The target is the uncharacterized 9.8 kDa protein from the Gp55-nrdG intergenic region of Enterobacteria phage T4.

Target sequence: MNEALINDLRLAGYEVNTNGIGLTQIEGNGFILEYEFSQWWLYANYGELIEYVDQFDSLDAALGAANLMKCLKLIHPLCFKIGLQIL

Starting minibinder, 71 residues: QTLMEQWEANKLAEKAKLLPVLKTIDEKIAASSSEAVREALRRESNDLKRDFKKEHLRKLYEVQKRIREMQ

Computed backbone of the complex, before any changes:
């Protein structure tokens, strides 16, 4: 991930971490994306619970899913929880 | 801290054991002439990756909980 993209993500309010074990993480409101095994892994972040949601080959697809997940969570929390369990 | 460093080291060690298994599956996929066999192997590979990530997320949560309890 290049520095310009990292800066753009941080300006948008995301936390972007590059750790010493080589993993890139993007943390937003209610989600975590982690790049591993050549894919972006999307997790729902409930604070004390982190649940797997899906995997994506591209960052654009992963961010699209993360933003959709955030939108559903704001509109109807019960439907969001049931939807995550079905996915 | 030391707990986070232990978690990182353990994850890297377990990943190092998993990577040759994943490579072997990739080689079997490349050698297979059957789409059904390739699809089963791809599912096996993905299941291993998901299980690895699930287990190490669970361990991370336990480490973070212990750190909060020490504060």

The site spans target strands and loops. Binder helix 1 lies against target I21, E36 and F37, while helix 2 covers target F37, W41, Y43, I50 and Y52 and pairs with the acidic E34 and E36. All structures and mutation effects here are computed, not measured. Each variant mutates the parent sequence, the best binder so far.

## Variant 1: Y61N

Problem: Would Y61N be worth keeping for binding?

Solution: Yes, predicted binding improves. Tyrosine only grazes target E48 and L49, whereas asparagine hydrogen-bonds to the backbone of target I50. A short amide probably suits this exposed backbone better than a bulky ring. Y61N joins the parent sequence.

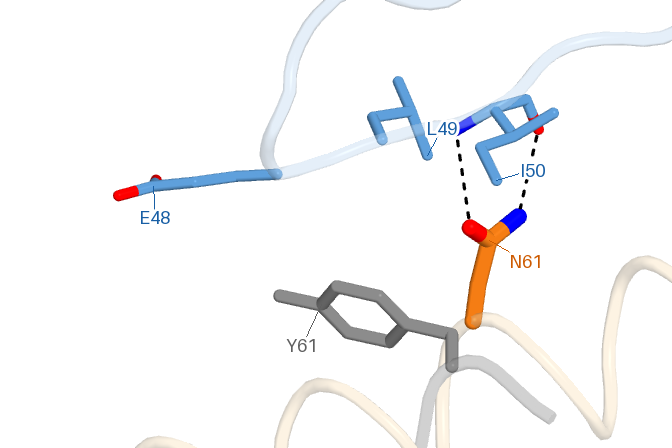
Y61N beside target E48, L49 and I50, with the old side chain gray, the new one orange and target residues blue. These views use one predicted model apiece and draw its polar contacts as dashes; the text counts only contacts that most of the models share.

## Variant 2: R43Q and K54I

Problem: Would this variant bind more weakly than the parent, or more strongly?

Solution: Probably neither; the predictions are roughly equal, so the parent stays. Binder position 43 has no lasting target contact either way. Isoleucine at 54 rests against target Y52, apparently replacing the hydrocarbon part of lysine.

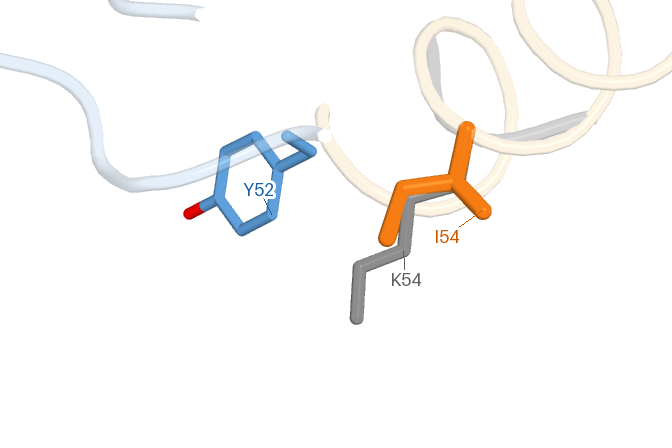
K54I beside target Y52.

## Variant 3: K54I and L57A

Problem: Would K54I with L57A strengthen the binder's grip?

Solution: No, modelled binding holds steady. I54 keeps target Y52, while shortening L57 gives up target I50, E51 and Y52, leaving Y43. New contacts, including binder N61 against target L49, may compensate.

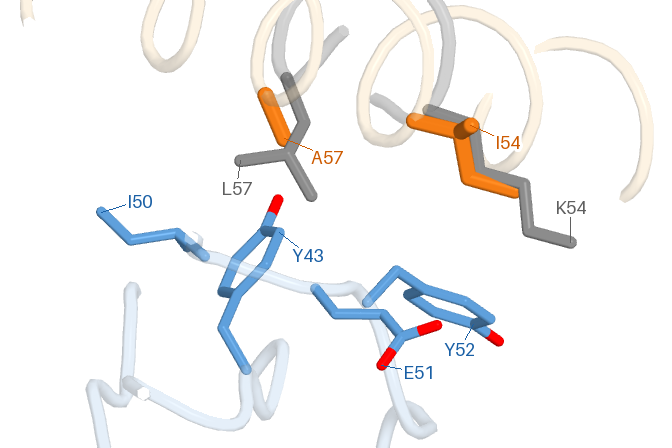
L57A and K54I with target Y43, I50, E51 and Y52.

## Variant 4: L18F and R50Y

Problem: Are L18F and R50Y worth adopting?

Solution: Not especially; predicted binding barely changes. Phenylalanine meets target F37 as leucine does, so the larger side chain finds no new partner. Tyrosine at 50 retains target Y52 but loses W41.

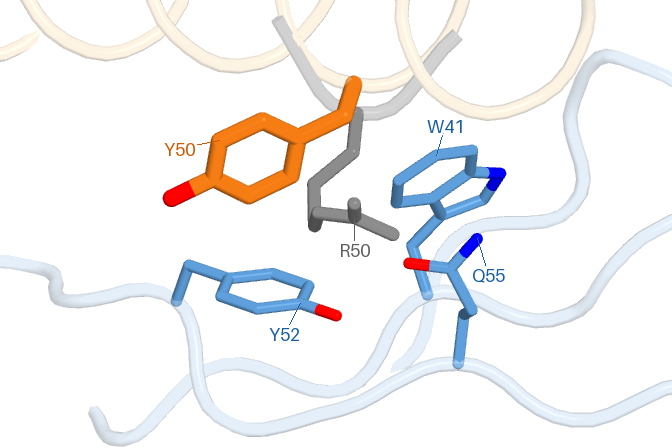
R50Y with target W41, Y52 and Q55.

## Variant 5: K15R and P20A

Problem: Would K15R with P20A bind more weakly or more strongly?

Solution: About equally, by prediction. Arginine preserves the positive charge and the salt bridge to target E36, and also reaches target I21 without evident benefit. Neither residue at binder position 20 steadily touches the target.

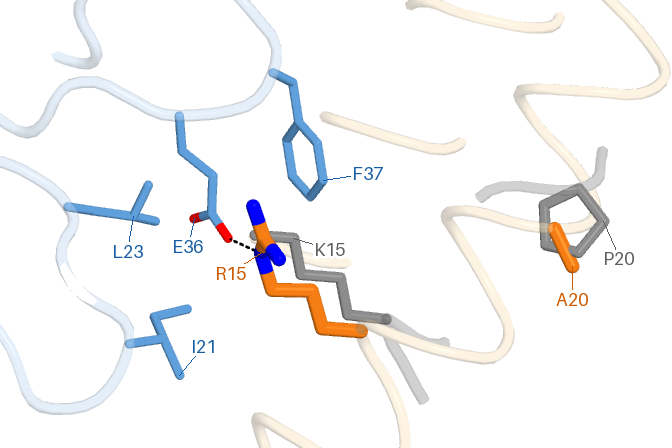
K15R and P20A with target I21, L23, E36 and F37.

## Variant 6: R50F and L57R

Problem: Would R50F with L57R tighten the grip?

Solution: No, the modelled grip weakens. R57 forms a salt bridge with target E34 but loses Y43, E51 and Y52, and F50 loses target W41. A long, charged residue may fit leucine's largely hydrophobic patch poorly, though either mutation could be responsible.

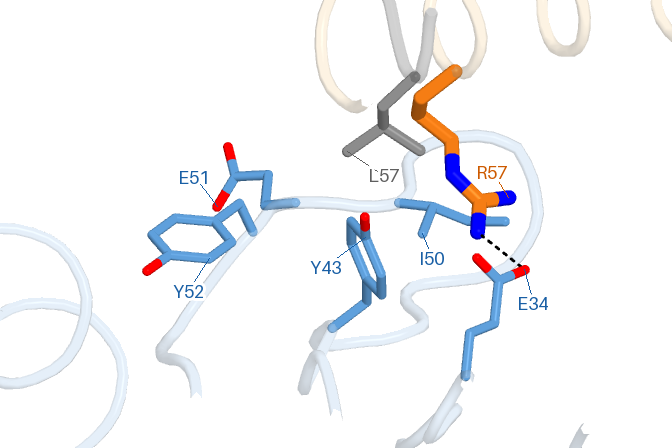
L57R with target E34, Y43, I50, E51 and Y52.

## Variant 7: K49S and L57A

Problem: Would K49S and L57A be worth keeping?

Solution: Not especially; computed binding hardly moves. Serine still touches target F37 and W41, suggesting that lysine's charged tip is dispensable here. A57 again holds only target Y43.

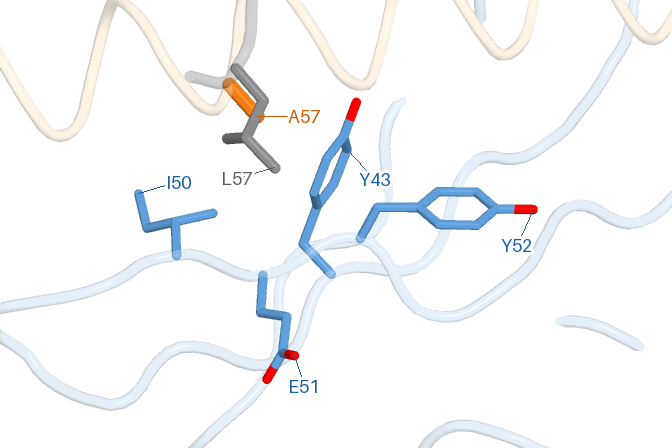
L57A with target Y43, I50, E51 and Y52.

## Variant 8: L57V and R68P

Problem: Is this variant a weaker or stronger binder than the parent?

Solution: Neither, the prediction suggests. Valine keeps hydrophobic contact with target Y43 and I50 but not E51 or Y52. Proline gives up target E48; its tendency to disrupt helices may matter little so near the binder's end.

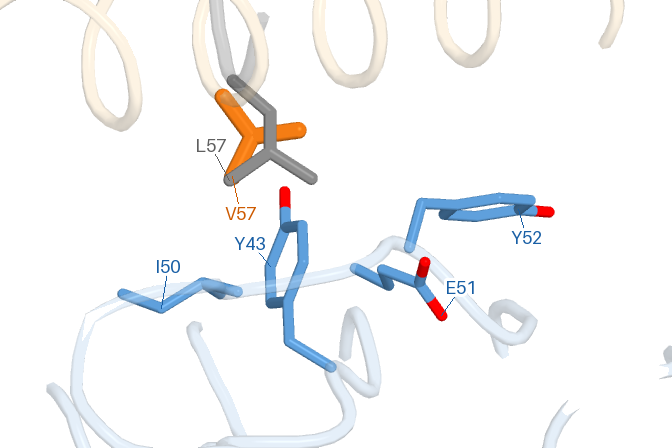
L57V with target Y43, I50, E51 and Y52.

## Variant 9: N46S and K54V

Problem: Would N46S with K54V strengthen binding?

Solution: No, it is expected to stay about level. Binder position 46 only brushes the target before and after, and valine takes over lysine's contact with target Y52.

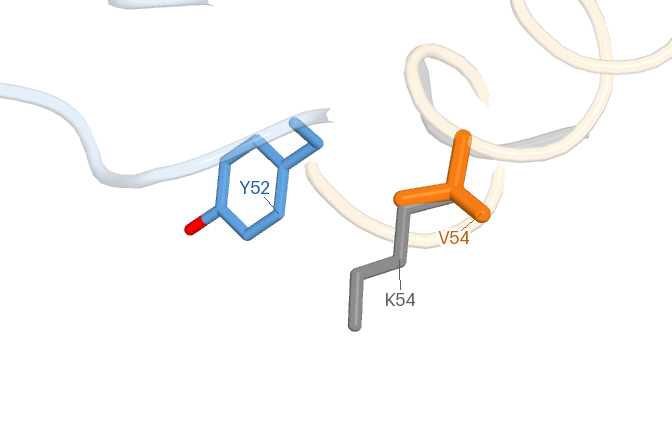
K54V beside target Y52.

## Variant 10: R50L and L57F

Problem: Should R50L and L57F be adopted?

Solution: No, predicted binding declines sharply. F57 reaches target I32 but leaves E51 and Y52, and L50 loses target W41. Binder L18 and L19 also part from target F37. The larger ring may unsettle how the helices sit, although its effect cannot be separated from that of R50L.

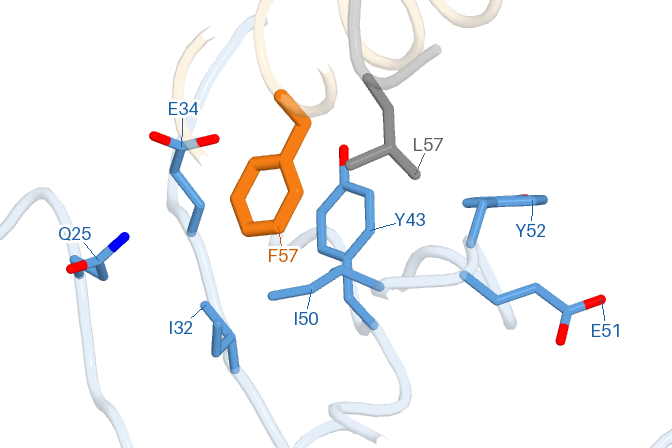
L57F with nearby target residues, including I32, Y43, I50 and Y52.

## Variant 11: F52L

Problem: Would the F52L variant bind more weakly or more strongly?

Solution: More weakly, by prediction. Leucine still meets target F37, but binder L18 loses that ring, and binder K11 loses its salt bridges to target E34 and E36. The cost may therefore be indirect, through the seating of helix 1 in this parent.

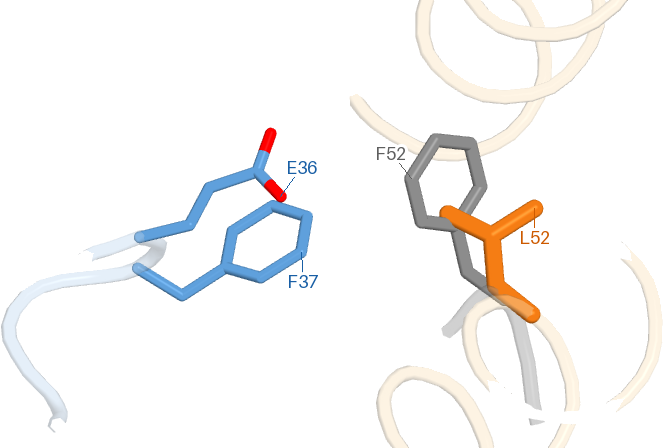
F52L with target E36 and F37.

## Variant 12: R50W and Q64V

Problem: Would R50W with Q64V firm up the grip?

Solution: No, modelled binding stays roughly where it is. Tryptophan retains target W41 and Y52, and valine meets target E48. Losses elsewhere, including binder K15 and L19 leaving target F37, may cancel any gain.

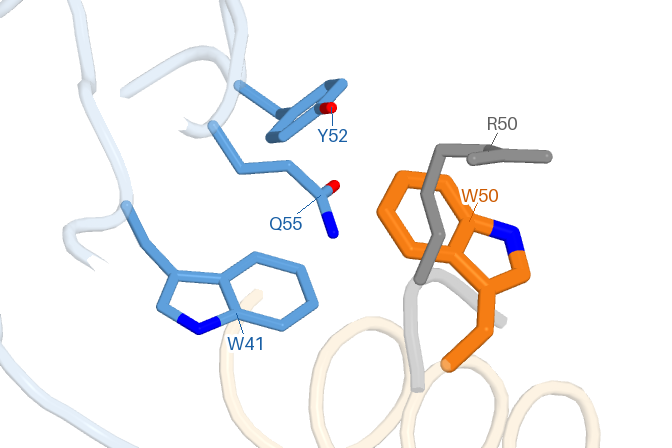
R50W with target W41, Y52 and Q55.

## Variant 13: L19E and K49A

Problem: Do L19E and K49A merit keeping?

Solution: Not especially; predicted binding is much the same. Glutamate at 19 only skims target F37, suggesting that leucine's contact is expendable. Even alanine at 49 still reaches target F37 and W41.

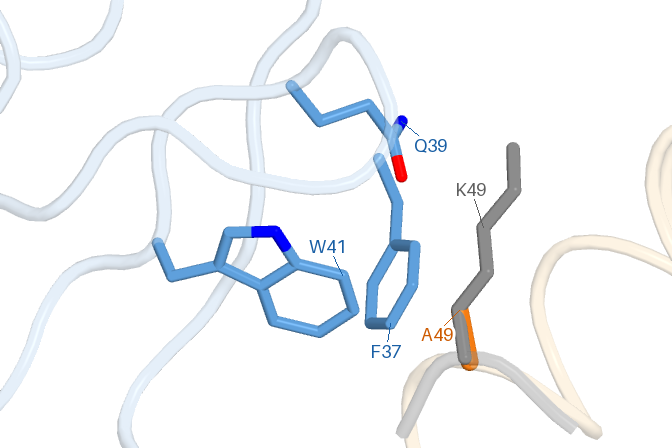
K49A with target F37, Q39 and W41.

## Variant 14: K54L and N61K

Problem: Would K54L with N61K bind more weakly or more strongly?

Solution: More strongly, the prediction says. The binder shifts, placing L54 against target Y43 and I50 instead of Y52. K61 trades the backbone hydrogen bond for a salt bridge with target E27, and binder W7 gains target I21. Neither mutation can be credited alone, and both enter the parent sequence.

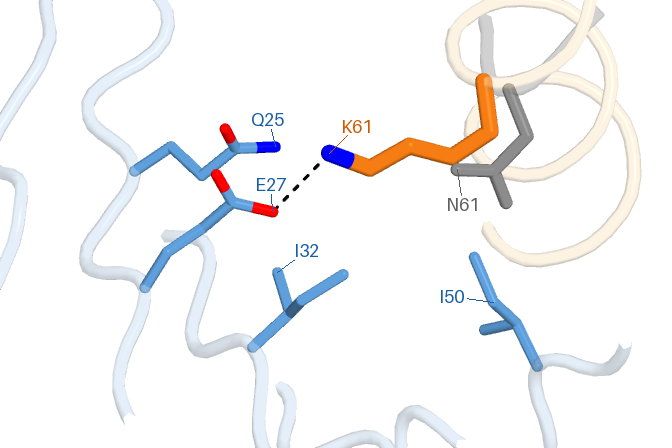
N61K with target Q25, E27, I32 and I50, the old binder overlaid on the new pose.

## Variant 15: L57A

Problem: Would L57A alone strengthen the new parent's grip?

Solution: No, the computed grip weakens slightly. Alanine keeps target Y43 but cannot reach I32 or I50, so it probably buries less hydrophobic surface. Leucine stays.

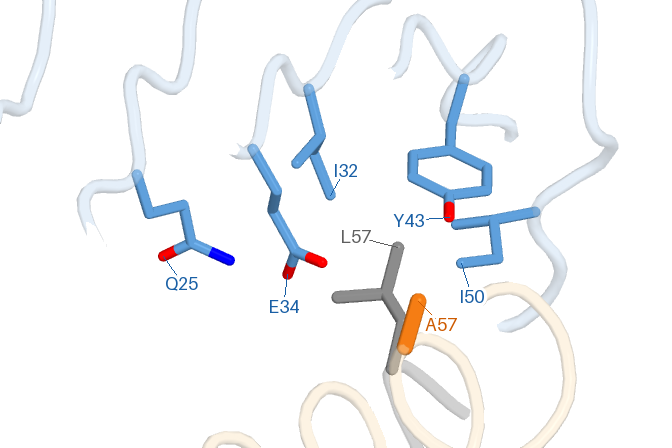
L57A with target Q25, I32, E34, Y43 and I50.

## Variant 16: K11Y and K61N

Problem: Would K11Y and K61N be worth keeping?

Solution: Yes, predicted binding improves. Tyrosine lies against target I21 and E36, replacing a salt bridge to E36 with a hydrogen bond, which plausibly suits this part-hydrophobic, part-polar spot. N61 gives up target E27 and restores the bond to the I50 backbone. Both are carried forward, their separate contributions unknown.

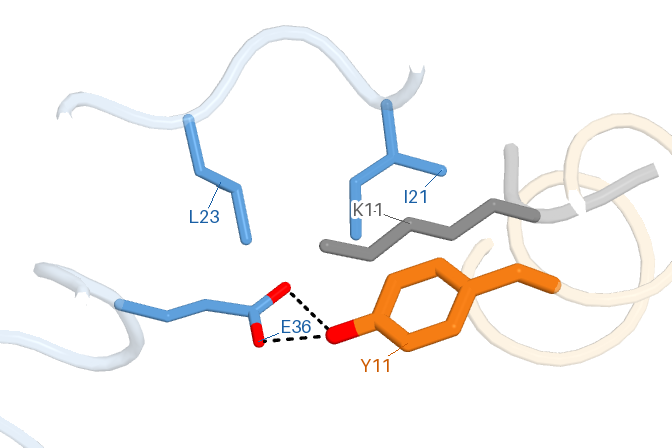
K11Y with target I21, L23 and E36.

## Variant 17: W7Y and L54K

Problem: Would this variant bind more weakly or more strongly than its parent?

Solution: Probably neither; they are modelled as roughly equal. Y7 loses tryptophan's contact with target I21, while lysine, like leucine, leans on target Y52. A hydrogen bond from binder K53 to target Y43 may offset the loss.

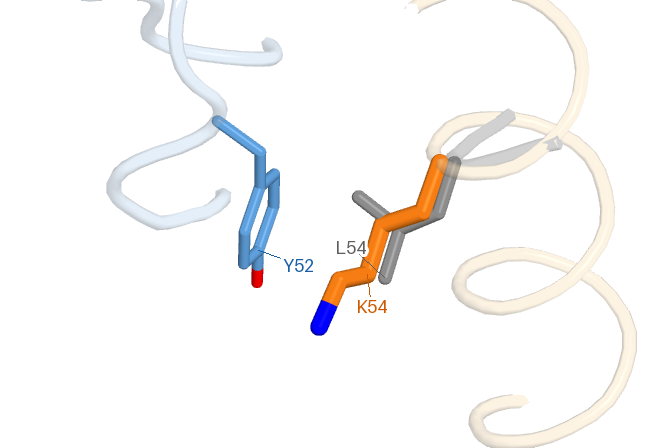
L54K beside target Y52.

## Variant 18: E8M and F52A

Problem: Would E8M with F52A improve the binder's hold?

Solution: No, predicted binding stays about the same. Methionine keeps target G20 and I21, while alanine loses target F37. The contacts do not explain why this is tolerated when F52L is not; both the parent and the accompanying mutation differ.

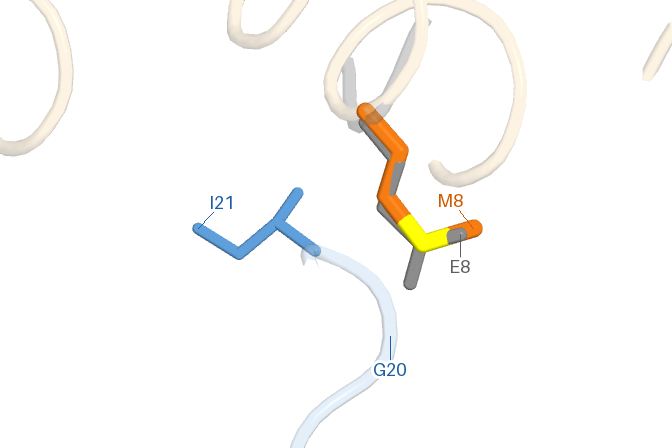
E8M with target G20 and I21.

## Variant 19: Y11A and R68K

Problem: Are Y11A and R68K worth adopting?

Solution: Not especially; computed binding barely changes. Alanine loses target I21 and E36, while K68 exchanges a hydrogen bond to the backbone of target E48 for a salt bridge with its side chain. The effects may cancel, or both may be small.

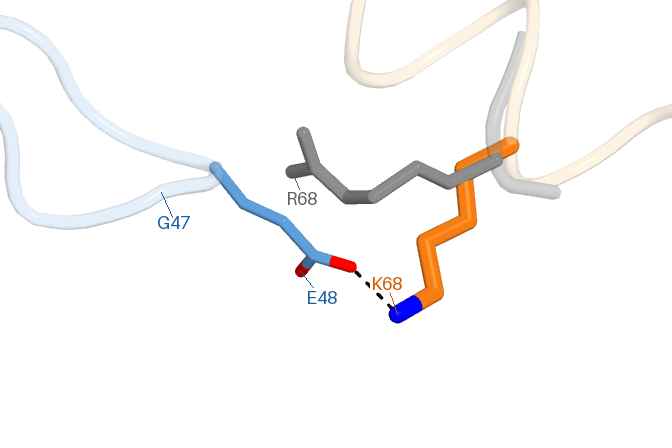
R68K with target G47 and E48.

## What this target wants

Variant 16 is the overall best. It carries K11Y, K54L and Y61N, and is predicted to bind far better than the starting design, with a confidently modelled interface.

Final sequence: QTLMEQWEANYLAEKAKLLPVLKTIDEKIAASSSEAVREALRRESNDLKRDFKLEHLRKLNEVQKRIREMQ

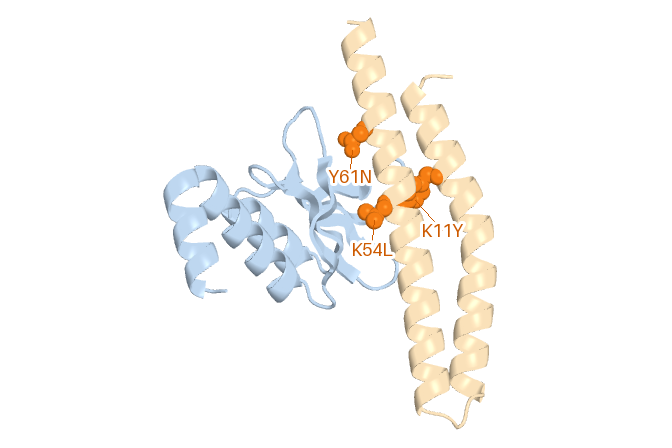
The final complex, with the target pale blue, the binder pale orange and side chains that differ from the start as orange spheres.

The predictions favor a binder that covers the target's exposed hydrophobic residues while pairing with the acids beside them. Binder W7, E8, Y11 and L12 gather around target I21, and binder L18, L22, K49, F52 and K53 surround target F37. Binder K15 and K53 supply positive charge for target E36, with K53 also reaching E34, although no variant tests K53.

The clearest preference is for asparagine over tyrosine at binder position 61, where it bonds to the target backbone. Position 57 appears to suit a medium hydrophobic side chain such as leucine, against target Y43 and I50. Binder Y11 and L54 each arrive in a favorable pair, yet each can be replaced in another pair at little predicted cost. Position 54 accepts lysine or branched hydrophobic residues, and position 49 tolerates small ones.

The predictions argue against combining arginine or phenylalanine at 57 with a residue at 50 that loses target W41. They also disfavor F52L and, mildly, L57A on its own, at least in the parents where these are tested.